A tryptophan on a helix of the target, an acetyltransferase from Enterobacterales, lay in the middle of the site, with a glutamate about one turn away on either side. The binder was an antibody Fv, numbered here sequentially along each chain rather than by an antibody convention. All structures and changes in binding were computed predictions, and none was measured at the bench.

Target sequence: MSDIEPLDILSAEDQLFTAFSLLESFIVNTGRKGACHDTSAIFYILASELGFNPKLCIGEVREPSSGAYFDHSWVEIDGSIYDVAIAYPLPNGKKVSGPIFDSTDQETDEMTDIEFGIDTDSGLDEIALEVSEISLSDYETLTESGIWEISAWIGQELGLVLDEFFLDIRYGSVMREKI

Starting design: VH: EVQLQQSGPELVQPGASVKISCKTSGYDFTQYLTHWVKQSHGKSLEWIGGIEPEYGKTSYKQSFKDKATLTVDKSSSTAYMELNSLTSEDSAVYYCATSNSRYWGQGTLVTVSA VL: DILLTQSPAILSVSPGERVSFSCRASQSVSFRLHWFQQRINGSPRLLIEYIAMLKSGIPSRFSGSGSGTDFTLTINSVESEDIADYYCQQRKSKPTTFGSGTKLEIK

In silico complex, binder last:
């Protein structure tokens, strides 16, 4: 057990929700709508540093009421869905859902009906397929999205001691799991 | 509480060298690069360079590459900047800061007298 | 090097007025744009990280916006303690650079 920061008043689940909320605020305030590959990687890193065992997923996702589907990246923890960037996945800017935390739509407070990891004949598009086939280190090099920088920044807001260099060492070889 | 305490003001002659210290406390010195910034009187801030404290790796703005030398002493959590071959153009306030720029030293005035 | 041009060089306003500071980059800095305050004889003080993320302990009258090359710092209702120089900084490309600065004066 590492040293406990003053956050021992907050449960691990409360810290995870705080990380989720900070990441959502960052996306909104910096105009990074539709950045699911970036935000899922960042949330995966933060959840891991908070002691959870997340799965970083990529696959096709369907909104059942409209039948719209799209390529997406998200996080699973113990079978529950975490997705900060689900709201505006389509080029037309139509809203699909509120952010999803623990499989719950944060705007409706109901379990999400969004279907993650569907099978389609077409599979992932070129961009998503490329994303699925590279490590997080290669993803950062290609996109310069700041996944280490933002993870370290949010971690510091949570009272964690995080460094971009060591995050690259710890997570740089991680590959998204195709669902 | 995070603190970066810099050494006091320096009055030096042209051609001399000066070494400014930046003693840190209240955070893990190894978690952040230490940056150095120059501010000439009435002018904006200019990044000089940074040093990674665990391995001593440095980076410099090209214009300071032959002017400044950055070092660290991990055991005392202290960063140093040496400025060489001083001219009147080097007269300025010099700051150390954490790489995230959240914490700054109080500044060290260097005056190069003719 | 990425040049950050701040305008105007001096802003002179009355207490309680809304004021905006402009920062323009010579090329895109993406989301890596930060704002600092420097009071006379003081060290730079980080106000805003990543365009709009207000640093803890900074009054809510401060806000940031912008994207790419054009950024704005806003003080909704200026107070006398806000008399200072204001600088933007980019961290997209090395070397990190600061803007030319805008001096805020209170009438």
């Amino acid at each position: 057990m590492s040293d406990i920061e003053p956050l021992d008043i907050l449960s691990a689940e409360d810290q995870l929700f705080t990380a989720f909320s900070l990441l959502e605020s960052f996306i909104v305030n910096t105009g990074r709508k539709g950045a699911c590959h970036d935000t899922s990687a960042i949330f995966y890193i933060l959840a891991s540093e908070l002691g959870f065992n997340p799965k970083l997923c990529i696959g096709e996702v369907r909104e059942p009421s409209s039948g719209a589907y799209f390529d997406h990246s998200w996080v699973e923890i113990d079978g529950s869905i975490y997705d900060v960037a689900i709201a505006y996945p389509l080029p037309n800017g139509k809203k699909v859902s509120g952010p999803i935390f623990d499989s719950t739509d944060q705007e409706t407070d109901e379990m999400t009906d969004i279907e993650f990891g569907i099978d389609t004949d077409s599979g992932l598009d070129e961009i998503a397929l490329e994303v699925s086939e590279i490590s997080l280190s290669d993803y950062e090099t290609l996109t310069e999205s700041g996944i280490w920088e933002i993870s370290a920044w949010i971690g510091q807001e949570l009272g964690l001691v995080l460094d971009e260099f060591f995050l690259d060492i710890r997570y740089g070889s991680v590959m998204r799991e195709k669902i | 509480e995070v603190q970066l305490q810099q050494s006091g003001p320096e009055l030096v002659q042209p051609g001399a060298s000066v070494k400014i210290s930046c003693k840190t406390s209240g955070y893990d010195f190894t978690q952040y690069l230490t940056h150095w910034v120059k501010q000439s009187h009435g002018k904006s801030l200019e990044w000089i360079g940074g040093i990674e404290p665990e391995y001593g790796k440095t980076s410099y703005k090209q214009s300071f590459k032959d002017k400044a030398t950055l070092t660290v002493d991990k055991s005392s959590s202290t960063a140093y900047m040496e400025l060489n071959s001083l001219t009147s153009e080097d007269s300025a306030v010099y700051y150390c800061a954490t790489s995230n720029s959240r914490y700054w030293g109080q500044g060290t005035l260097v005056t190069v007298s003719a | 090097d990425i040049l950050l041009t701040q305008s105007p060089a001096i802003l002179s306003v009355s207490p309680g007025e809304r004021v905006s500071f402009s920062c323009r980059a010579s090329q895109s800095v993406s989301f890596r744009l930060h704002w600092f305050q420097q009071r006379i004889n003081g060290s730079p003080r980080l106000l805003i990280e990543y365009i709009a993320m207000l640093k803890s302990g900074i009054p809510s009258r401060f806000s940031g916006s912008g994207s790419g090359t054009d950024f704005t710092l806003t003080i909704n209702s200026v107070e006398s303690e806000d008399i200072a120089d204001y600088y933007c900084q980019q961290r997209k490309s090395k070397p990190t650079t600061f803007g030319s600065g805008t001096k805020l004066e209170i009438k």

In the starting model, light-chain Glu49, Tyr50 and Met53 surrounded that tryptophan, target Trp153. Light-chain Phe31 lay against target Phe26, Thr30, Ser145 and Ile150. Of the flanking target glutamates, Glu149 formed a salt bridge with light-chain Arg32, and Glu157 with heavy-chain Arg102. The heavy chain also reached target Gln156, Val161 and Phe165. A script chose the mutations, and each mutant was built on the current lead and compared with it.

## Mutant 1

Heavy-chain aspartate 28 to threonine, with light-chain threonine 96 to leucine, increased predicted affinity over the starting design. In CDR-H1, Asp28 had only grazed target Val161, and Thr28 made no lasting contact. Position 96, in CDR-L3, did not engage the target with either side chain. Removing a negative charge may have suited this acidic target, but the contacts did not explain the gain. The mutant became the current lead.

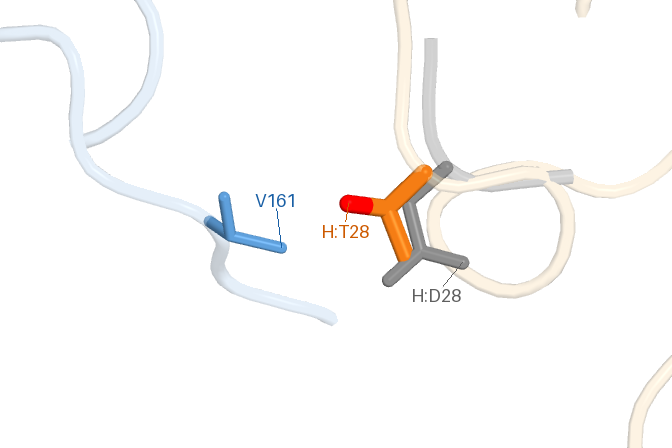
Heavy-chain aspartate 28 to threonine beside target Val161, with the old side chain in gray, the new one in orange and the target in blue. Here and below, any dashes link polar atoms that lie close in one sampled model; the text counts only contacts that most of the models share.

## Mutant 2

Heavy-chain arginine 102 to glycine and light-chain glutamate 49 to tyrosine gave a poorer predicted binder. Arg102, in CDR-H3, had rested against target Gln156 and paired with Glu157, and glycine did neither. Glu49, a framework residue, had hydrogen-bonded to target Trp153 while sitting near the like charge of Glu157. Tyr49 touched both but lost the hydrogen bond.

The binder also shifted, parting heavy-chain Gln31 from target Val161 and light-chain Ile51 from target Thr30. The lost polar interactions probably outweighed any relief of repulsion. Neither mutation was kept.

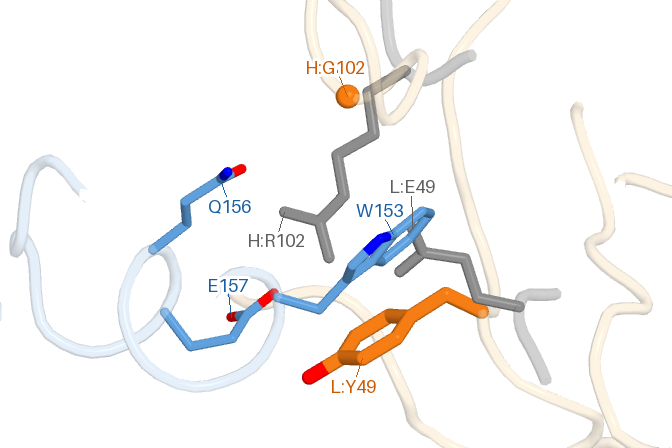
Light-chain glutamate 49 to tyrosine and heavy-chain arginine 102 to glycine, with target Trp153, Gln156 and Glu157.

## Mutant 3

Heavy-chain glutamine 31 to asparagine and tyrosine 55 to glutamate were combined with light-chain tyrosine 50 to aspartate. Predicted affinity decreased sharply. The mutant could not be placed reliably on the target, so only the old contacts offered clues.

Light-chain Tyr50, in CDR-L2, had nestled against target Phe26, Glu149 and Trp153 and hydrogen-bonded to Glu149. Aspartate would remove the ring and bring a negative charge toward that glutamate, a plausible cause of the loss. Heavy-chain Gln31 had touched target Val161, while Tyr55, in CDR-H2, no longer held a steady contact in the current lead. The lead stood.

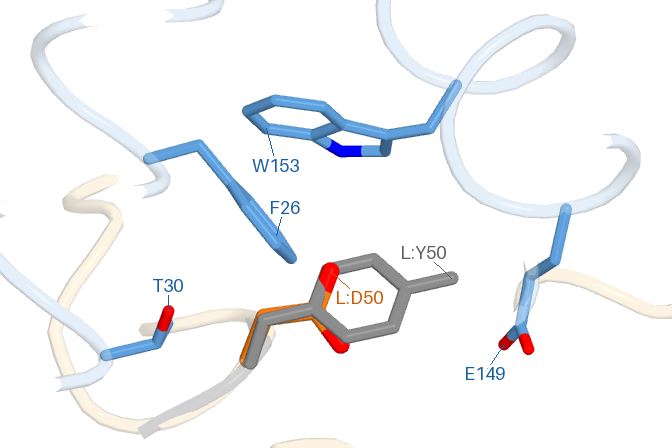
Light-chain tyrosine 50 to aspartate, overlaid on the current lead's pose with target Phe26, Thr30, Glu149 and Trp153.

## Mutant 4

Together, heavy-chain glutamine 31 to histidine, heavy-chain tyrosine 55 to tryptophan and light-chain isoleucine 51 to histidine were predicted to impair binding. Gln31 had leaned on target Val161 and Ile51 on target Thr30, whereas Tyr55 had no regular partner. Each replacement was bulkier and may have fitted less well, but the modelled pose was too uncertain to show this. The mutant was set aside.

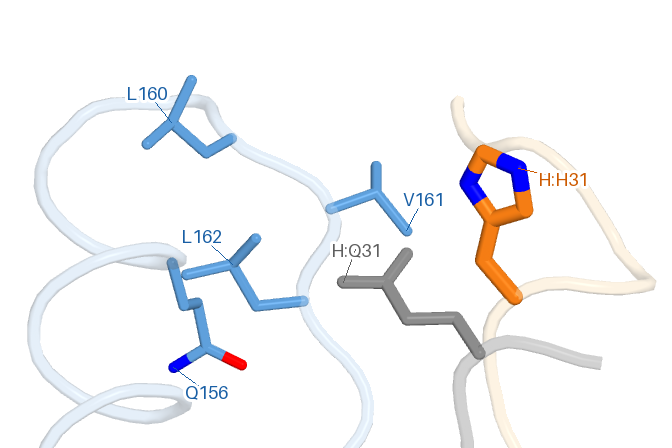
Heavy-chain glutamine 31 to histidine near target Gln156, Leu160, Val161 and Leu162.

## Mutant 5

Heavy-chain tyrosine 55 to phenylalanine and lysine 57 to valine, with light-chain lysine 55 to arginine, made a better predicted binder. Neither CDR-H2 position held on to the target before or after. In CDR-L2, Lys55 had also lacked a partner, but Arg55 formed a salt bridge with target Glu157. Heavy-chain Arg102 kept its own bridge to that glutamate, though it no longer rested on target Gln156.

Arginine's longer reach and broad charged group may explain the gain, although that mutation was not tested alone. All three mutations passed into the current lead.

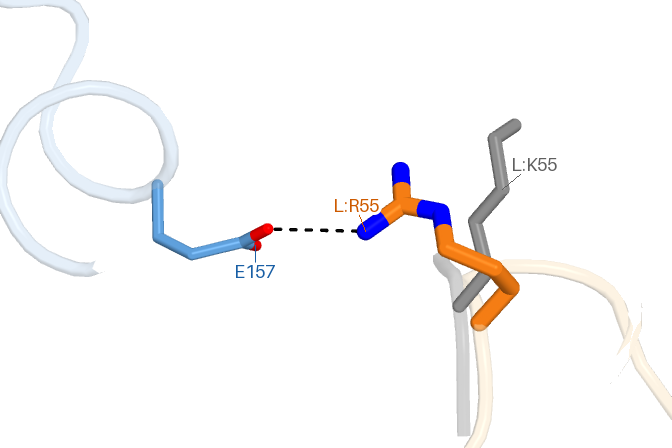
Light-chain lysine 55 to arginine with target Glu157.

## Mutant 6

Heavy-chain asparagine 100 to serine and arginine 102 to glutamine, plus light-chain tyrosine 50 to aspartate, were predicted to impair binding severely. No dependable pose emerged. Asn100 had only brushed target Gln156, but neutral glutamine could not replace the salt bridge from Arg102 to target Glu157. Aspartate again removed the ring that had lain against target Phe26 and Trp153. Its presence in mutant 3 as well cast suspicion on it without isolating its effect. The current lead was retained.

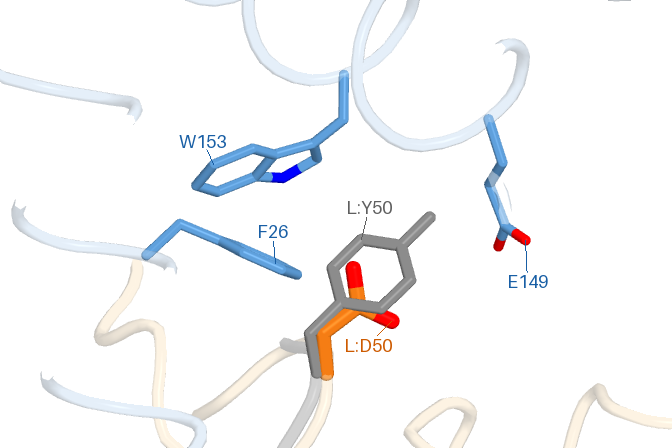
Light-chain tyrosine 50 to aspartate, superimposed on the current lead's pose beside target Phe26, Glu149 and Trp153.

## Mutant 7

Light-chain serine 30 to aspartate, made alone, was predicted to improve binding. Ser30, in CDR-L1, had made no stable contact, while Asp30 just reached Arg32 in a loop of the target. Neighbouring light-chain Phe31 now also settled against that arginine. No salt bridge was seen, so the benefit may have come from looser charge attraction and the added packing. Asp30 was carried forward in the current lead.

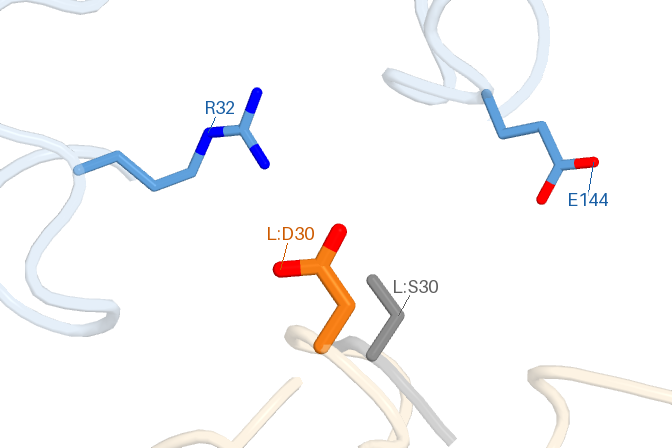
Light-chain serine 30 to aspartate with target Arg32 and Glu144.

## Mutant 8

With heavy-chain tyrosine 32 to histidine and light-chain tyrosine 50 to proline, predicted affinity decreased steeply. Tyr32, in CDR-H1, had hydrogen-bonded to target Gln156 at the start but by now only skimmed it. Tyr50 had far more to lose, lying against target Phe26, Glu149, Ile150 and Trp153. Proline offers neither an aromatic face nor a hydroxyl and could have distorted CDR-L2, though there was no trustworthy pose to check. Both mutations were dropped.

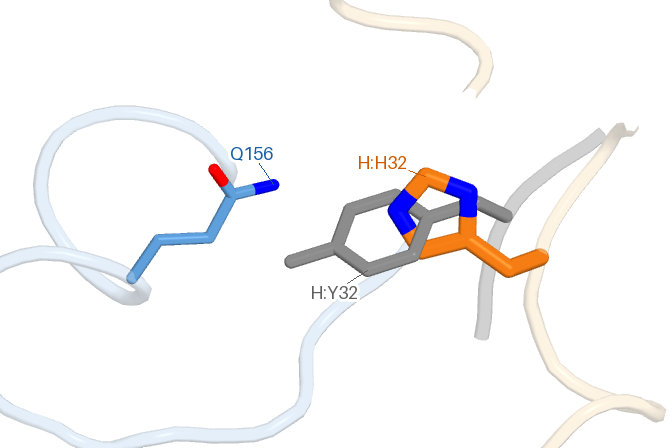
Heavy-chain tyrosine 32 to histidine, overlaid on the current lead's pose near target Gln156.

## Mutant 9

Light-chain aspartate 30 to serine, a reversion, and light-chain glutamate 49 to aspartate produced a poorer predicted binder. The shorter Asp49 kept the hydrogen bond to target Trp153, lay against it, and no longer sat close to target Glu157. However, light-chain positions 30 and 31 both lost touch with target Arg32, and light-chain Arg32 lost its hydrogen bond to the backbone of target Glu144. Given mutant 7, the reversion was the likelier cause. The current lead was unchanged.

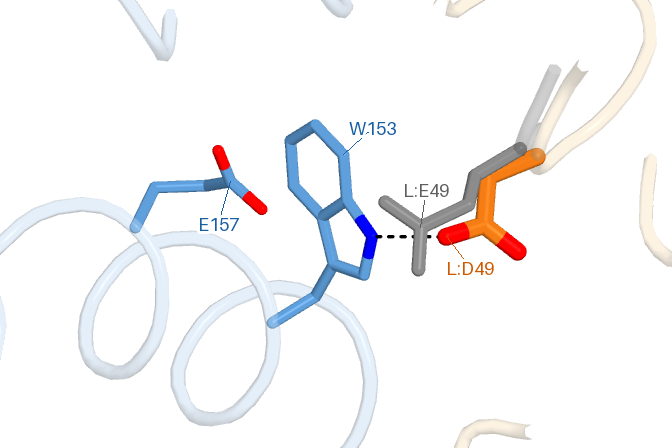
Light-chain glutamate 49 to aspartate with target Trp153 and Glu157.

## Mutant 10

Heavy-chain valine 57 to glutamate and serine 101 to glycine left predicted affinity about the same. These positions, in CDR-H2 and CDR-H3, had no persistent contact with the target in either design, which probably explained their tolerance. The mutations were not adopted.

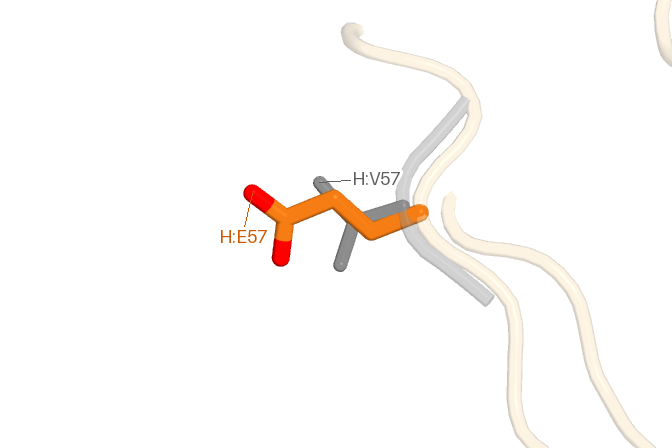
Heavy-chain valine 57 to glutamate, with no target residue near enough to draw.

## Mutant 11

Heavy-chain asparagine 100 to glycine and arginine 102 to tyrosine, along with light-chain alanine 52 to glutamate, yielded a much poorer predicted binder. In the current lead, Asn100 hydrogen-bonded to target Gln156, Arg102 paired with target Glu157, and Ala52 of CDR-L2 sat against target Asn29. The mutant's placement was uncertain, but it presumably gave up both polar links while putting a larger, acidic side chain where a methyl group had fitted. It was discarded.

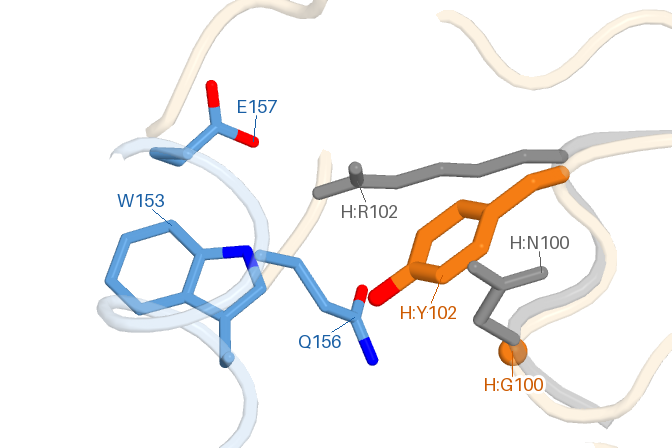
Heavy-chain arginine 102 to tyrosine and asparagine 100 to glycine, set on the current lead's pose with target Trp153, Gln156 and Glu157.

## Mutant 12

Heavy-chain tyrosine 32 to methionine accompanied light-chain glutamate 49 to aspartate and tyrosine 50 to arginine. The combination was predicted to impair binding greatly, and its contacts could not be assigned with confidence. Tyr32 had been marginal at target Gln156, and Asp49 had preserved the bond to target Trp153 in mutant 9, so position 50 was the main suspect. Arginine could in principle pair with target Glu149, but charge apparently did not replace the tyrosine's fit among nonpolar side chains. The current lead stayed.

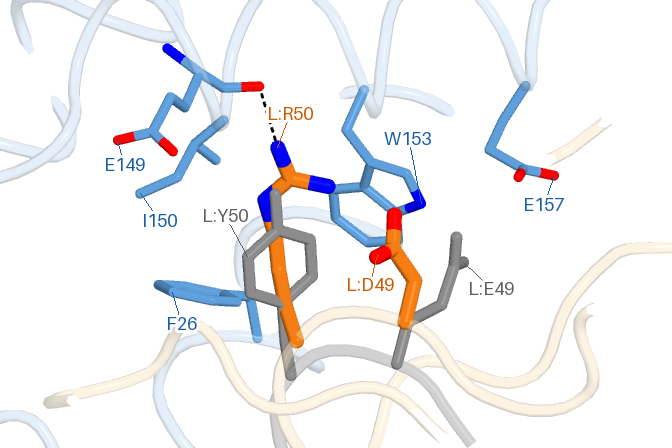
Light-chain tyrosine 50 to arginine and glutamate 49 to aspartate among target Phe26, Glu149, Ile150, Trp153 and Glu157.

## Mutant 13

Heavy-chain tyrosine 32 to glycine and arginine 102 to glutamate decreased predicted affinity. Gly32 lost the tyrosine's faint contact with target Gln156. Glu102 merely grazed Gln156 and could not pair with target Glu157, and the hydrogen bond from heavy-chain Asn100 to Gln156 also disappeared. Reversing a charge beside an acidic helix seemed the most likely cause. Neither mutation went forward.

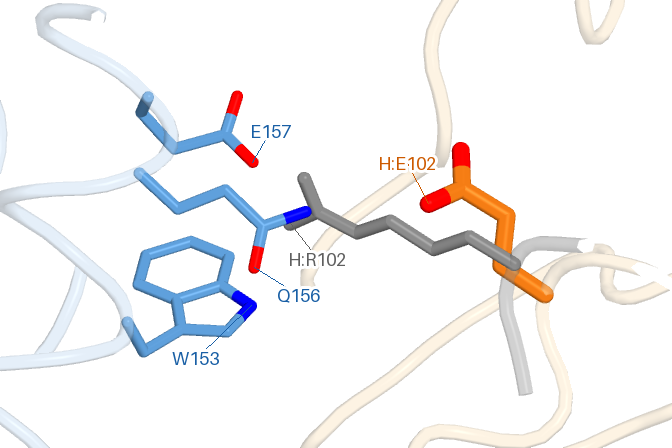
Heavy-chain arginine 102 to glutamate with target Trp153, Gln156 and Glu157.

## Mutant 14

Heavy-chain tyrosine 32 to serine and light-chain isoleucine 51 to asparagine were predicted to impair binding. Ser32 no longer reached target Gln156, and polar Asn51 lost the isoleucine's contact with target Thr30. Light-chain Phe31 also left Thr30, light-chain Arg55 lost its salt bridge, and heavy-chain Gln31 came away from target Val161. A new contact between heavy-chain Phe55 and target Phe165 apparently did not compensate, and the mutant was not kept.

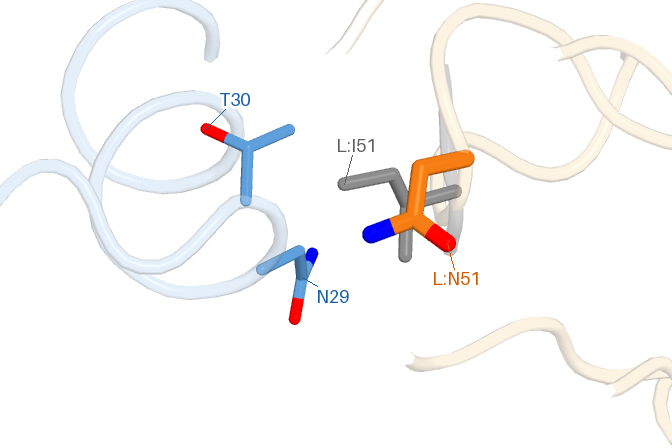
Light-chain isoleucine 51 to asparagine with target Asn29 and Thr30.

## The final design

Mutant 7 was the best design overall: VH: EVQLQQSGPELVQPGASVKISCKTSGYTFTQYLTHWVKQSHGKSLEWIGGIEPEFGVTSYKQSFKDKATLTVDKSSSTAYMELNSLTSEDSAVYYCATSNSRYWGQGTLVTVSA VL: DILLTQSPAILSVSPGERVSFSCRASQSVDFRLHWFQQRINGSPRLLIEYIAMLRSGIPSRFSGSGSGTDFTLTINSVESEDIADYYCQQRKSKPLTFGSGTKLEIK

It carried heavy-chain Thr28, Phe55 and Val57 and light-chain Asp30, Arg55 and Leu96. It was a far better predicted binder than the starting design, and its interface was modelled with moderate confidence.

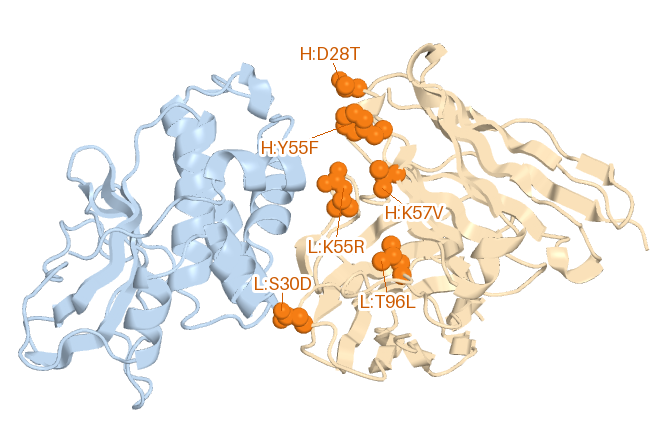
The final complex, with the target in pale blue, the binder in pale orange and the side chains that differ from the start as orange spheres.

## What the predictions favored

The predictions favored an aromatic centre, with light-chain Tyr50 against target Phe26, Ile150 and Trp153 and hydrogen-bonded to Glu149. Around it lay nonpolar light-chain Phe31, Ile51, Ala52 and Met53, although Phe31 and Met53 were never varied. A carboxylate at light-chain position 49 accepted a hydrogen bond from target Trp153.

Around that centre, they favored complementary charges: heavy-chain Arg102 and light-chain Arg55 at target Glu157, the unvaried light-chain Arg32 at target Glu149, and light-chain Asp30 near target Arg32. Only the last was shown to help by a single mutation. Heavy-chain Asn100 and Gln31 supplied amide side chains at target Gln156 and Val161, while heavy-chain positions 57 and 101 appeared tolerant.

The changes to avoid were inferred from combined mutations. Every mutant with aspartate, proline or arginine in place of light-chain Tyr50 was a far poorer predicted binder. Predicted affinity also decreased whenever heavy-chain Arg102 lost its positive charge, light-chain Ile51 became polar, or heavy-chain Gln31 or Tyr32 was replaced, though accompanying mutations may account for some of those losses.